# Reading a Binding Site Through Substitutions: an Antibody Fv Against a SnoaL-like Protein

The target is a SnoaL-like domain-containing protein from Pseudomonadota. Its site combines a helical stretch (Ile16, Lys17, Val20), a loop at Pro24 to Leu26, a greasy sheet surface including Trp28, Met30, Phe43 and Ile76, and a polar turn at Lys78 and Gly79.

The binder is an antibody Fv, with chains VH and VL, each numbered sequentially. Structures and outcomes alike are computed, not measured: each effect comes from comparing a structure prediction model's scores for the interface. Whether any design really binds is unknown.

Target sequence: MGTPQKGRVAARDHVIKVFVGAVPNLKWEMISKPLVNKDGIAFQWHFSGTNTGAWSAETPATGKPLSFEGVSFVRIHKGKITYQGDYYDALGFNKQLGW

Starting design, the first reference: VH: QVQLQESGPGLVKPSETLSLTCTVSGGSVSSSDYFWGWIRQPPGKGLEWIGSILGRGLTFYNPSLKSRVTISVDTSKNQFSLKMNSMTAADTAVYYCARGRTPGSFHFILLANFYFDYWGQGTLVTVSS VL: QSALTQPPSVSGAPGQRVAISCTGSSANILELAAVHWYQQLPRTAPKLLIYGNDERPSGVPDRFSGSQSGTSASLVITGLQPEDEADYFCQSSDLINNEPVFGTGTKVTVL

The predicted pose of the binder on its target:
Amino acid sequence: MGTPQKGRVAARDHVIKVFVGAVPNLKWEMISKPLVNKDGIAFQWHFSGTNTGAWSAETPATGKPLSFEGVSFVRIHKGKITYQGDYYDALGFNKQLGW
Amino acid sequence: QVQLQESGPGLVKPSETLSLTCTVSGGSVSSSDYFWGWIRQPPGKGLEWIGSILGRGLTFYNPSLKSRVTISVDTSKNQFSLKMNSMTAADTAVYYCARGRTPGSFHFILLANFYFDYWGQGTLVTVSS
Amino acid sequence: QSALTQPPSVSGAPGQRVAISCTGSSANILELAAVHWYQQLPRTAPKLLIYGNDERPSGVPDRFSGSQSGTSASLVITGLQPEDEADYFCQSSDLINNEPVFGTGTKVTVL
Repeated sequence: MGTPQKGRVAARDHVIKVFVGAVPNLKWEMISKPLVNKDGIAFQWHFSGTNTGAWSAETPATGKPLSFEGVSFVRIHKGKITYQGDYYDALGFNKQLGW
Repeated sequence: QVQLQESGPGLVKPSETLSLTCTVSGGSVSSSDYFWGWIRQPPGKGLEWIGSILGRGLTFYNPSLKSRVTISVDTSKNQFSLKMNSMTAADTAVYYCARGRTPGSFHFILLANFYFDYWGQGTLVTVSS
Repeated sequence: QSALTQPPSVSGAPGQRVAISCTGSSANILELAAVHWYQQLPRTAPKLLIYGNDERPSGVPDRFSGSQSGTSASLVITGLQPEDEADYFCQSSDLINNEPVFGTGTKVTVL
């Protein structure tokens, strides 16, 4: 398993576009009130949907349902995001897709 | 250049459902780069965000309106729509559709820093018997 | 939906400077989230004027400028012109409730 923390890193816009393409019916919701301080925001979320789109040219759609939770840490400075980390169980995610 | 145009009835009876459609030209309503929003303005008053949609089903609603609002996308017509149930006189307003984006990177479900860069011309909806 | 507080009106003569304040009802809104500004000419839709606190879209004259400090934001119009007579709205985010929020609006009158 070479990808323990998907959706985390400087290339987050590309990863988000991949998820929207792969799970066109996604639901992605905050499930707790965010924790907010002067430096940023953290919140728990739930992601669900059906993998009906391809992940990449090499990784086709599985047709399988997805449902999992995670946490995001977002640092903000003067109204701009300076850090975004999304943390979830990548092994559970892979297991749901049959990987 | 993106253009947005609202369409729908200008008059709605109390307790009935408002149905409005926004037609997008010069861009794709299914783009993952943009949120598609509905904002209203009662005559002579300020702006109130109703809700927004990204993709086919990632929706965000004003909590005070959430129980009676549905926003959806029709990709074949490049449109997004607003349905609002149980209309009252207090819902009389000009309704705008608008395209939302951020000045930089964004988190898909965090609506921080979103602004609306293109607006439709607005359509007046009057709720009267 | 909470609103950002703006003065109801400001006025100035042509060529003068006017400033419009935008103050959050919660300190966390403006210190963390960006503030945007819209101009609404009479009987027209709002038009984006400033985004990301201080950025101007293409086509907006440089006599319009925005800033943010602490819990407050400001839109400044220098060299005031008759066509600047309009309503101006700020907009930011309520990070607790995860929603965009608009200011109460300011009418600018050119004397």

## VH leucine 58 to aspartate, phenylalanine 106 to leucine, phenylalanine 108 to serine

Problem: In the reference, VH Leu58 (CDR-H2) lies against target Leu26 and Trp28, while Phe108 (CDR-H3) covers Ile16, Val20 and Trp28. Phe106 only grazes Ile81 and Gln84. What if all three change?

Solution: The variant is predicted to bind far more weakly, so the reference stays. Asp58 and Ser108 keep only slight contact with Trp28, and Leu106 has none. A charge and a small polar group probably suit this greasy surface poorly, though the three effects cannot be separated.

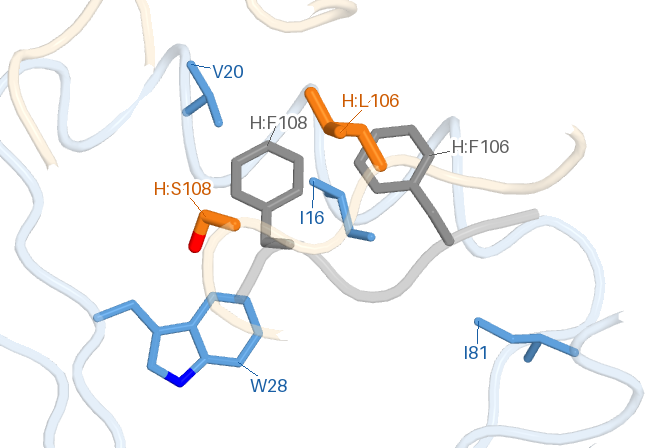
VH phenylalanine 106 to leucine and phenylalanine 108 to serine near target Ile16, Val20, Trp28 and Ile81, with old side chains gray, new ones orange and target residues blue. Here and below, any dashes link polar atoms that lie close in one sampled model; the description keeps to bonds found in a majority of the models.

## VH leucine 54 to tyrosine, glycine 57 to serine; VL alanine 33 to valine

Problem: VH Leu54 (CDR-H2) has no steady target contact, and Gly57 nearby only brushes Pro24 and Leu26. VL Ala33 (CDR-L1) grazes Gly79. What do larger side chains do?

Solution: The predicted effect is positive, and this variant becomes the reference. Tyr54 reaches target Ile16 and Val20. The Ser57 side chain hydrogen-bonds to the backbone of Pro24 and Leu26 and touches Asn25. Val33 still only grazes Gly79. New aromatic and polar contacts plausibly help, but the shares are unknown.

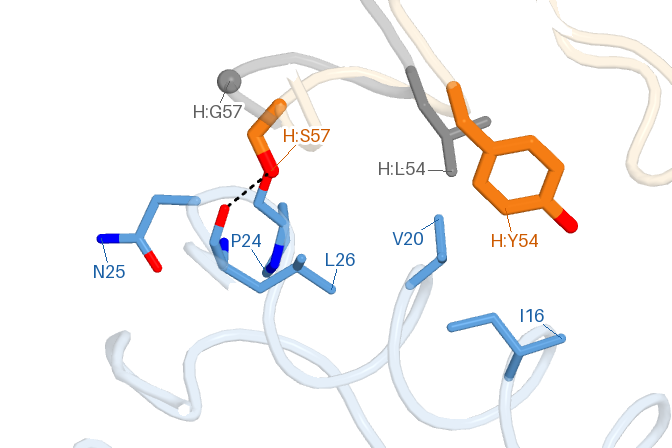
VH leucine 54 to tyrosine and glycine 57 to serine, with target Ile16, Val20, Pro24, Asn25 and Leu26.

## VH serine 32 to leucine

Problem: VH Ser32 (CDR-H1) sits against target Lys17. Does a larger, greasy side chain do better?

Solution: This substitution is predicted to strengthen binding, and it is carried forward. Leu32 keeps Lys17 and adds Val20. As the only change, it earns the credit; its extra nonpolar bulk is the likely reason.

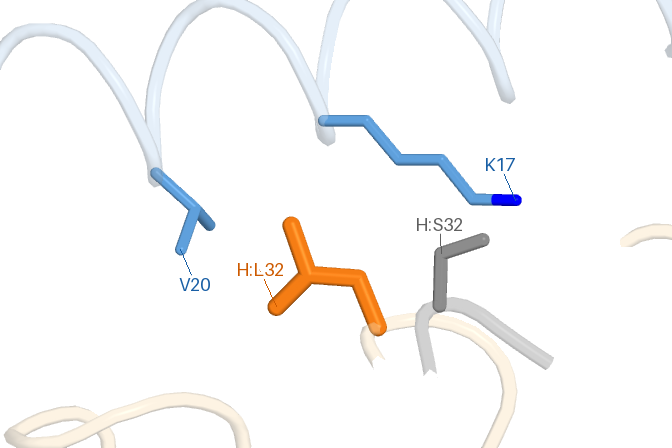
VH serine 32 to leucine beside target Lys17 and Val20.

## VH isoleucine 109 to valine; VL asparagine 53 to serine, glutamate 55 to asparagine

Problem: VH Ile109 (CDR-H3) lies on target Trp28, Phe43 and Trp45. VL Asn53 and Glu55 (CDR-L2) just graze Lys78 and Lys80. How much do trimmed side chains matter?

Solution: The set is predicted to be tolerated, with no clear change, so the reference stays. Val109 gives up Trp45 but picks up Met30, while Ser53 and Asn55 lose their faint contacts. One nonpolar side chain replaces another, which may be why little changes.

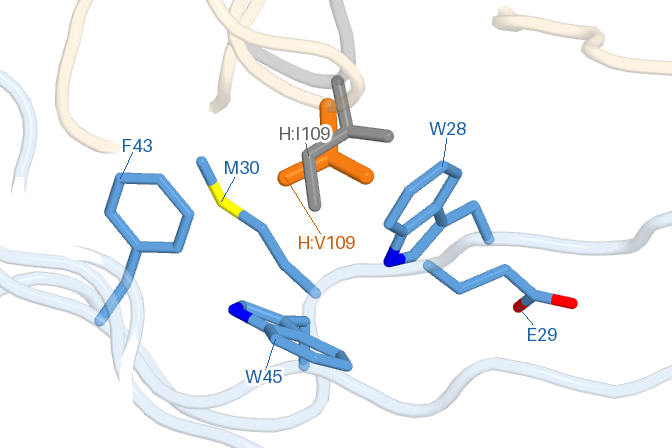
VH isoleucine 109 to valine among target Trp28, Glu29, Met30, Phe43 and Trp45.

## VH asparagine 113 to glycine

Problem: The VH Asn113 side chain (CDR-H3) hydrogen-bonds to the backbone of target Gly79. What does removing it cost?

Solution: Almost nothing, by prediction: binding is modelled as about equal, and the reference is kept. Gly113 only grazes Gly79. Elsewhere VH Pro103 gains Lys80 and VL Leu32 gains a backbone hydrogen bond with Lys78, which may offset the loss.

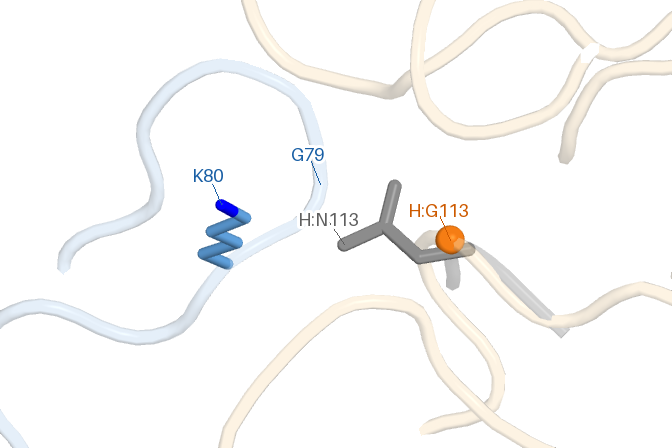
VH asparagine 113 to glycine near target Gly79 and Lys80.

## VH leucine 32 to valine, tyrosine 54 to aspartate; VL asparagine 97 to glutamate

Problem: VH Leu32 and Tyr54 both rest on the target's helical stretch, and VL Asn97 (CDR-L3) hydrogen-bonds to Lys33. Can a new charge at VL 97 make up for changes at the other two?

Solution: The combination is predicted to be severely damaging, and the reference stands. Glu97 does form a salt bridge with Lys33, but Val32 and Asp54 touch nothing, and VH Asp33 loses its salt bridge with Lys17. Shorter or charged side chains seem unable to hold this nonpolar patch.

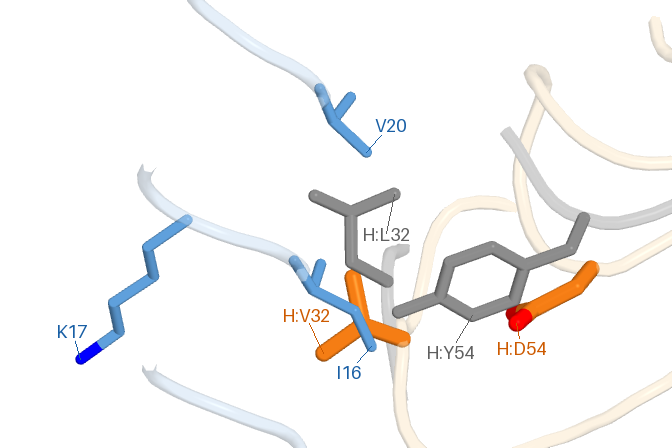
VH leucine 32 to valine and tyrosine 54 to aspartate, with target Ile16, Lys17 and Val20.

## VH glycine 55 to tyrosine, leucine 58 to valine; VL leucine 32 to serine

Problem: VH Gly55 (CDR-H2) grazes target Val20, VH Leu58 covers Leu26 and Trp28, and VL Leu32 (CDR-L1) spans Lys38 to Gly40. Does an added aromatic ring balance two smaller side chains?

Solution: This variant is predicted to bind more weakly, and it is set aside. Tyr55 gains Val20, but Tyr54 loses it. Val58 merely brushes its old partners, and VL Ser32 exchanges its loop contacts for Ile76. Lost nonpolar bulk is a plausible cause, with no single culprit shown.

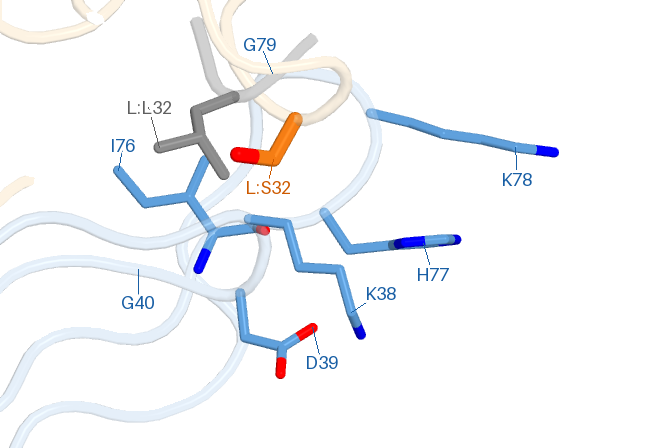
VL leucine 32 to serine, with target residues Ile76 to Gly79 and Lys38 to Gly40.

## VH serine 105 to threonine, phenylalanine 106 to asparagine, phenylalanine 108 to tyrosine; VL asparagine 98 to glutamate

Problem: VH Ser105 touches target Val9, Phe108 sits on Ile16 and Trp28, and Phe106 has only slight contacts. VL Asn98 (CDR-L3) meets Met30. Can position 108 take a more polar ring?

Solution: Predicted binding drops sharply, and the reference holds. Tyr108 leaves Ile16 and Trp28 for Ile81, where Thr105 also lands. Asn106 only grazes Gln84; Glu98 keeps Met30. VH Asn113 also loses its bond to Gly79. The added polarity may disfavor the old placement, but four changes are entangled.

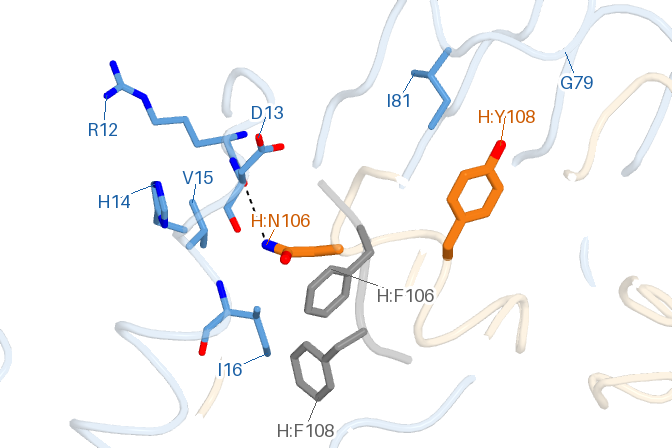
VH phenylalanine 108 to tyrosine and phenylalanine 106 to asparagine, the old binder laid onto the new pose, near target Asp13, Ile16 and Ile81.

## VH phenylalanine 106 to arginine, phenylalanine 108 to isoleucine, isoleucine 109 to glycine, alanine 112 to leucine

Problem: Four CDR-H3 positions change together. Phe108 and Ile109 hold nonpolar contacts, Phe106 has faint ones, and Ala112 has none. Does the loop gain or lose?

Solution: The exchange is predicted to be advantageous, and it gives a new reference. Arg106 and Ile108 both rest on target Ile16, and Leu112 reaches Ile76 and Ile81. Gly109 gives up Phe43 and Trp45, while VH His107 gains Trp28. Leu112's new nonpolar contacts may outweigh the losses, though nothing isolates them.

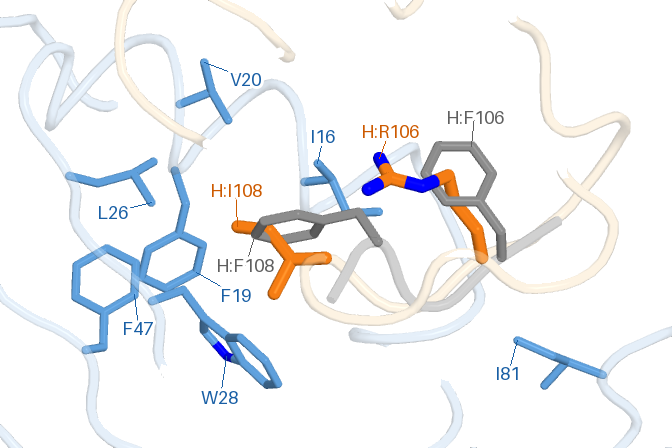
VH phenylalanine 106 to arginine and phenylalanine 108 to isoleucine, with target Ile16, Val20, Trp28 and Ile81.

## VL proline 57 to alanine

Problem: VL Pro57 (CDR-L2) has no steady contact with the target. Does its identity matter?

Solution: The change is predicted to be neutral, and the reference is unchanged. Ala57 touches nothing either, as might be expected of a position away from the interface. A backbone hydrogen bond between VL Glu31 and target Lys78 disappears, without visible cost.

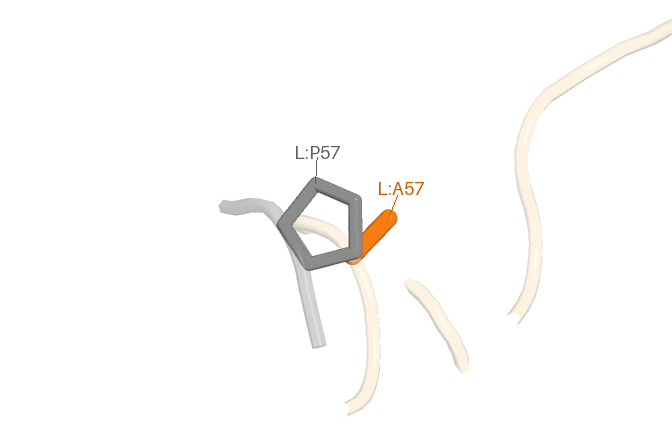
VL proline 57 to alanine, with no target residue close enough to be drawn.

## VH proline 103 to tyrosine

Problem: VH Pro103 (CDR-H3) makes no steady contact. Is it useful to place an aromatic ring there?

Solution: No real difference is predicted, so the reference remains. Tyr103 reaches target Lys80, while His107 loses its contact with Ser72, though not its hydrogen bond there. An extra contact need not bring a predicted gain.

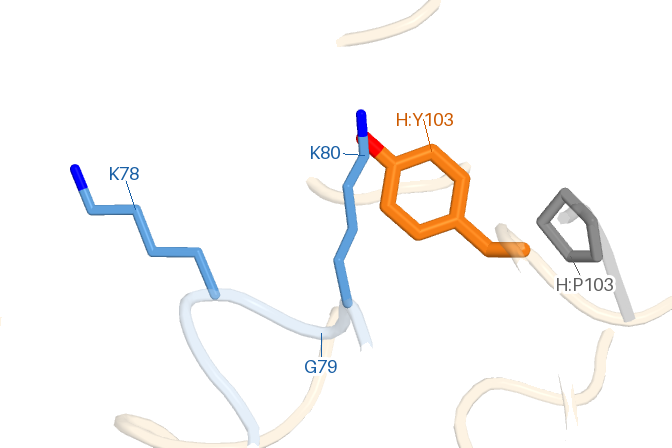
VH proline 103 to tyrosine beside target Lys78, Gly79 and Lys80.

## VH histidine 107 to alanine; VL leucine 32 to tyrosine, valine 33 to glycine, leucine 95 to isoleucine

Problem: VH His107 (CDR-H3) touches target Trp28, Phe43, Ser72 and Gln84 and hydrogen-bonds to Ser72 and Asp86. Can new VL contacts replace it?

Solution: The predicted effect is strongly negative, and the reference survives. Ala107 keeps only a backbone hydrogen bond to Gln84. VL Tyr32 does bond to the backbone of Asn37 and Lys38, and Ile95 adds Ile41 to Val36; Gly33 touches nothing. Losing the histidine's polar, aromatic side chain is a likely contributor, not a proven one.

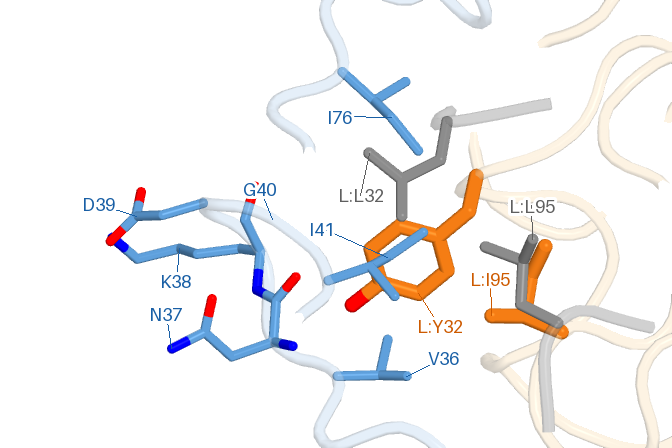
VL leucine 32 to tyrosine and leucine 95 to isoleucine, with target Val36 to Ile41 and Ile76.

## VH threonine 102 to arginine, proline 103 to tyrosine; VL proline 100 to isoleucine

Problem: None of these three residues steadily touches the target. Are they therefore free to change together?

Solution: Apparently not: the variant is predicted to weaken binding, and it is dropped. Tyr103 meets target Gly79 and Lys80, but Arg102 and Ile100 touch nothing. The whole binder settles differently, with Tyr54 and Arg106 losing Ile16. Tyr103 alone is tolerated, so suspicion falls on its companions; the contacts do not say why.

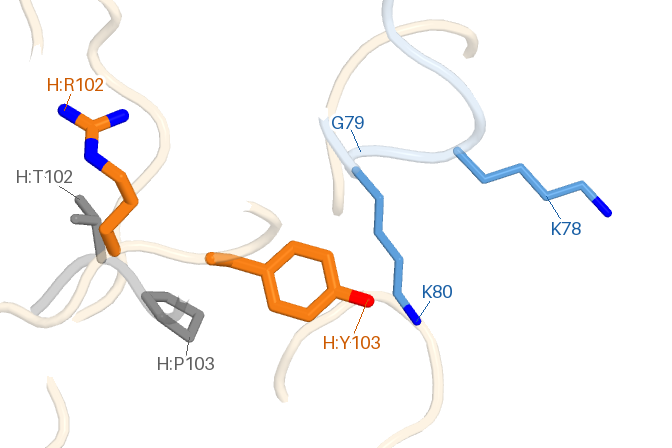
VH proline 103 to tyrosine and threonine 102 to arginine near target Lys78, Gly79 and Lys80.

## VH tyrosine 54 to phenylalanine, serine 57 to glycine, leucine 112 to threonine; VL leucine 95 to isoleucine

Problem: Two VH loops and one VL loop change at once. Which contacts outlast the substitutions?

Solution: The set is predicted to be highly damaging, and the reference stays. Phe54 keeps target Ile16 and Val20, and Ile95 keeps Val36. Gly57, however, loses the hydrogen bonds to Pro24 and Leu26, and Thr112 loses Ile76 and Ile81. Those lost polar and nonpolar contacts are the likelier causes.

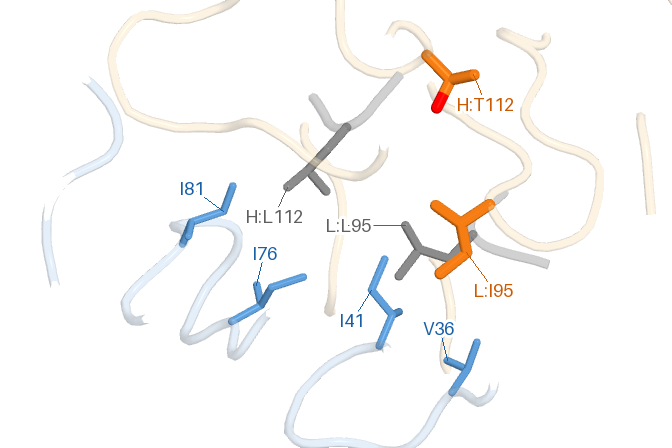
VL leucine 95 to isoleucine and VH leucine 112 to threonine, with target Val36, Ile41, Ile76 and Ile81.

## VH serine 57 to tyrosine

Problem: VH Ser57 is small and hydrogen-bonds to the loop backbone at target Pro24 and Leu26. Would a large ring serve better?

Solution: It is predicted to bind less tightly, so serine is retained. Tyr57 touches Pro24 and Asn25 but loses both hydrogen bonds. This single change suggests that bulk does not repay them.

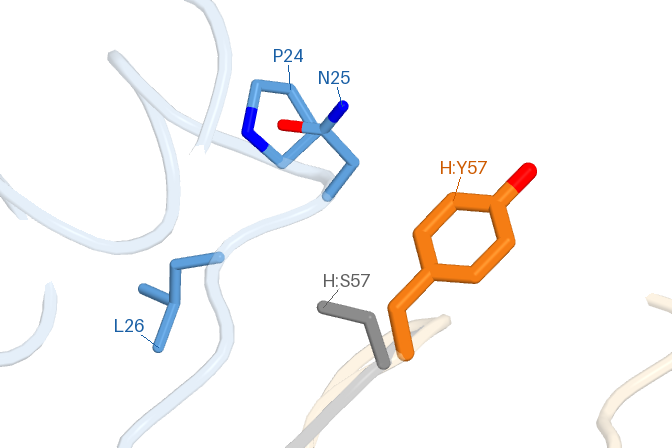
VH serine 57 to tyrosine against target Pro24, Asn25 and Leu26.

## VH proline 103 to tyrosine, asparagine 113 to glycine; VL proline 100 to isoleucine

Problem: Tyr103 and Ile100 return, now with Gly113 and without Arg102. What happens?

Solution: The trio is predicted to be tolerated, level with the reference, which stays. Tyr103 touches target Lys80, while Gly113 and Ile100 touch nothing. VH Leu112 gains Gly79, perhaps compensating in part. Since Tyr103 and Ile100 are acceptable here, Arg102 becomes the main suspect in the earlier weakening.

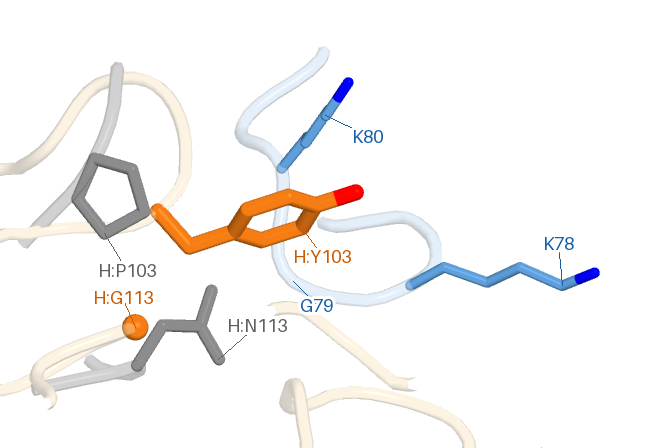
VH proline 103 to tyrosine and asparagine 113 to glycine near target Lys78, Gly79 and Lys80.

## The final design

The best design is the reference set by the four CDR-H3 substitutions, which also carries the earlier changes at VH 32, 54 and 57 and VL 33. It is predicted to bind far more tightly than the start.

Final design: VH: QVQLQESGPGLVKPSETLSLTCTVSGGSVSSLDYFWGWIRQPPGKGLEWIGSIYGRSLTFYNPSLKSRVTISVDTSKNQFSLKMNSMTAADTAVYYCARGRTPGSRHIGLLLNFYFDYWGQGTLVTVSS VL: QSALTQPPSVSGAPGQRVAISCTGSSANILELVAVHWYQQLPRTAPKLLIYGNDERPSGVPDRFSGSQSGTSASLVITGLQPEDEADYFCQSSDLINNEPVFGTGTKVTVL

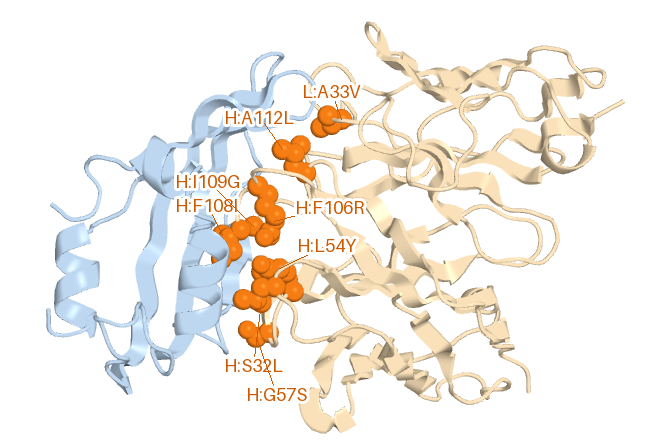
The whole final complex, with the target pale blue, the binder pale orange and the side chains that differ from the start as orange spheres.

## What this target wants from a binder

The predictions favor nonpolar side chains over the target's helical stretch: leucine at VH 32, the best-isolated lesson, and an aromatic ring at VH 54, where aspartate loses contact. They favor a small hydrogen-bonding serine at VH 57; tyrosine there is worse on its own.

Leucine at VH 58, VH 112 and VL 32 and histidine at VH 107 look valuable, but their replacements fail only in groups. At VH 108, isoleucine appears in a favored set and phenylalanine serves earlier references, while serine and tyrosine appear in failing ones. Arginine at VH 106 is also favored only as part of a set.

VH 103, VH 113 and VL 57 appear forgiving. The predictions advise against putting charge or small polar groups on the greasy surface, trading the Ser57 hydrogen bonds for bulk, or assuming that a residue without contacts, such as VH Thr102, can change freely.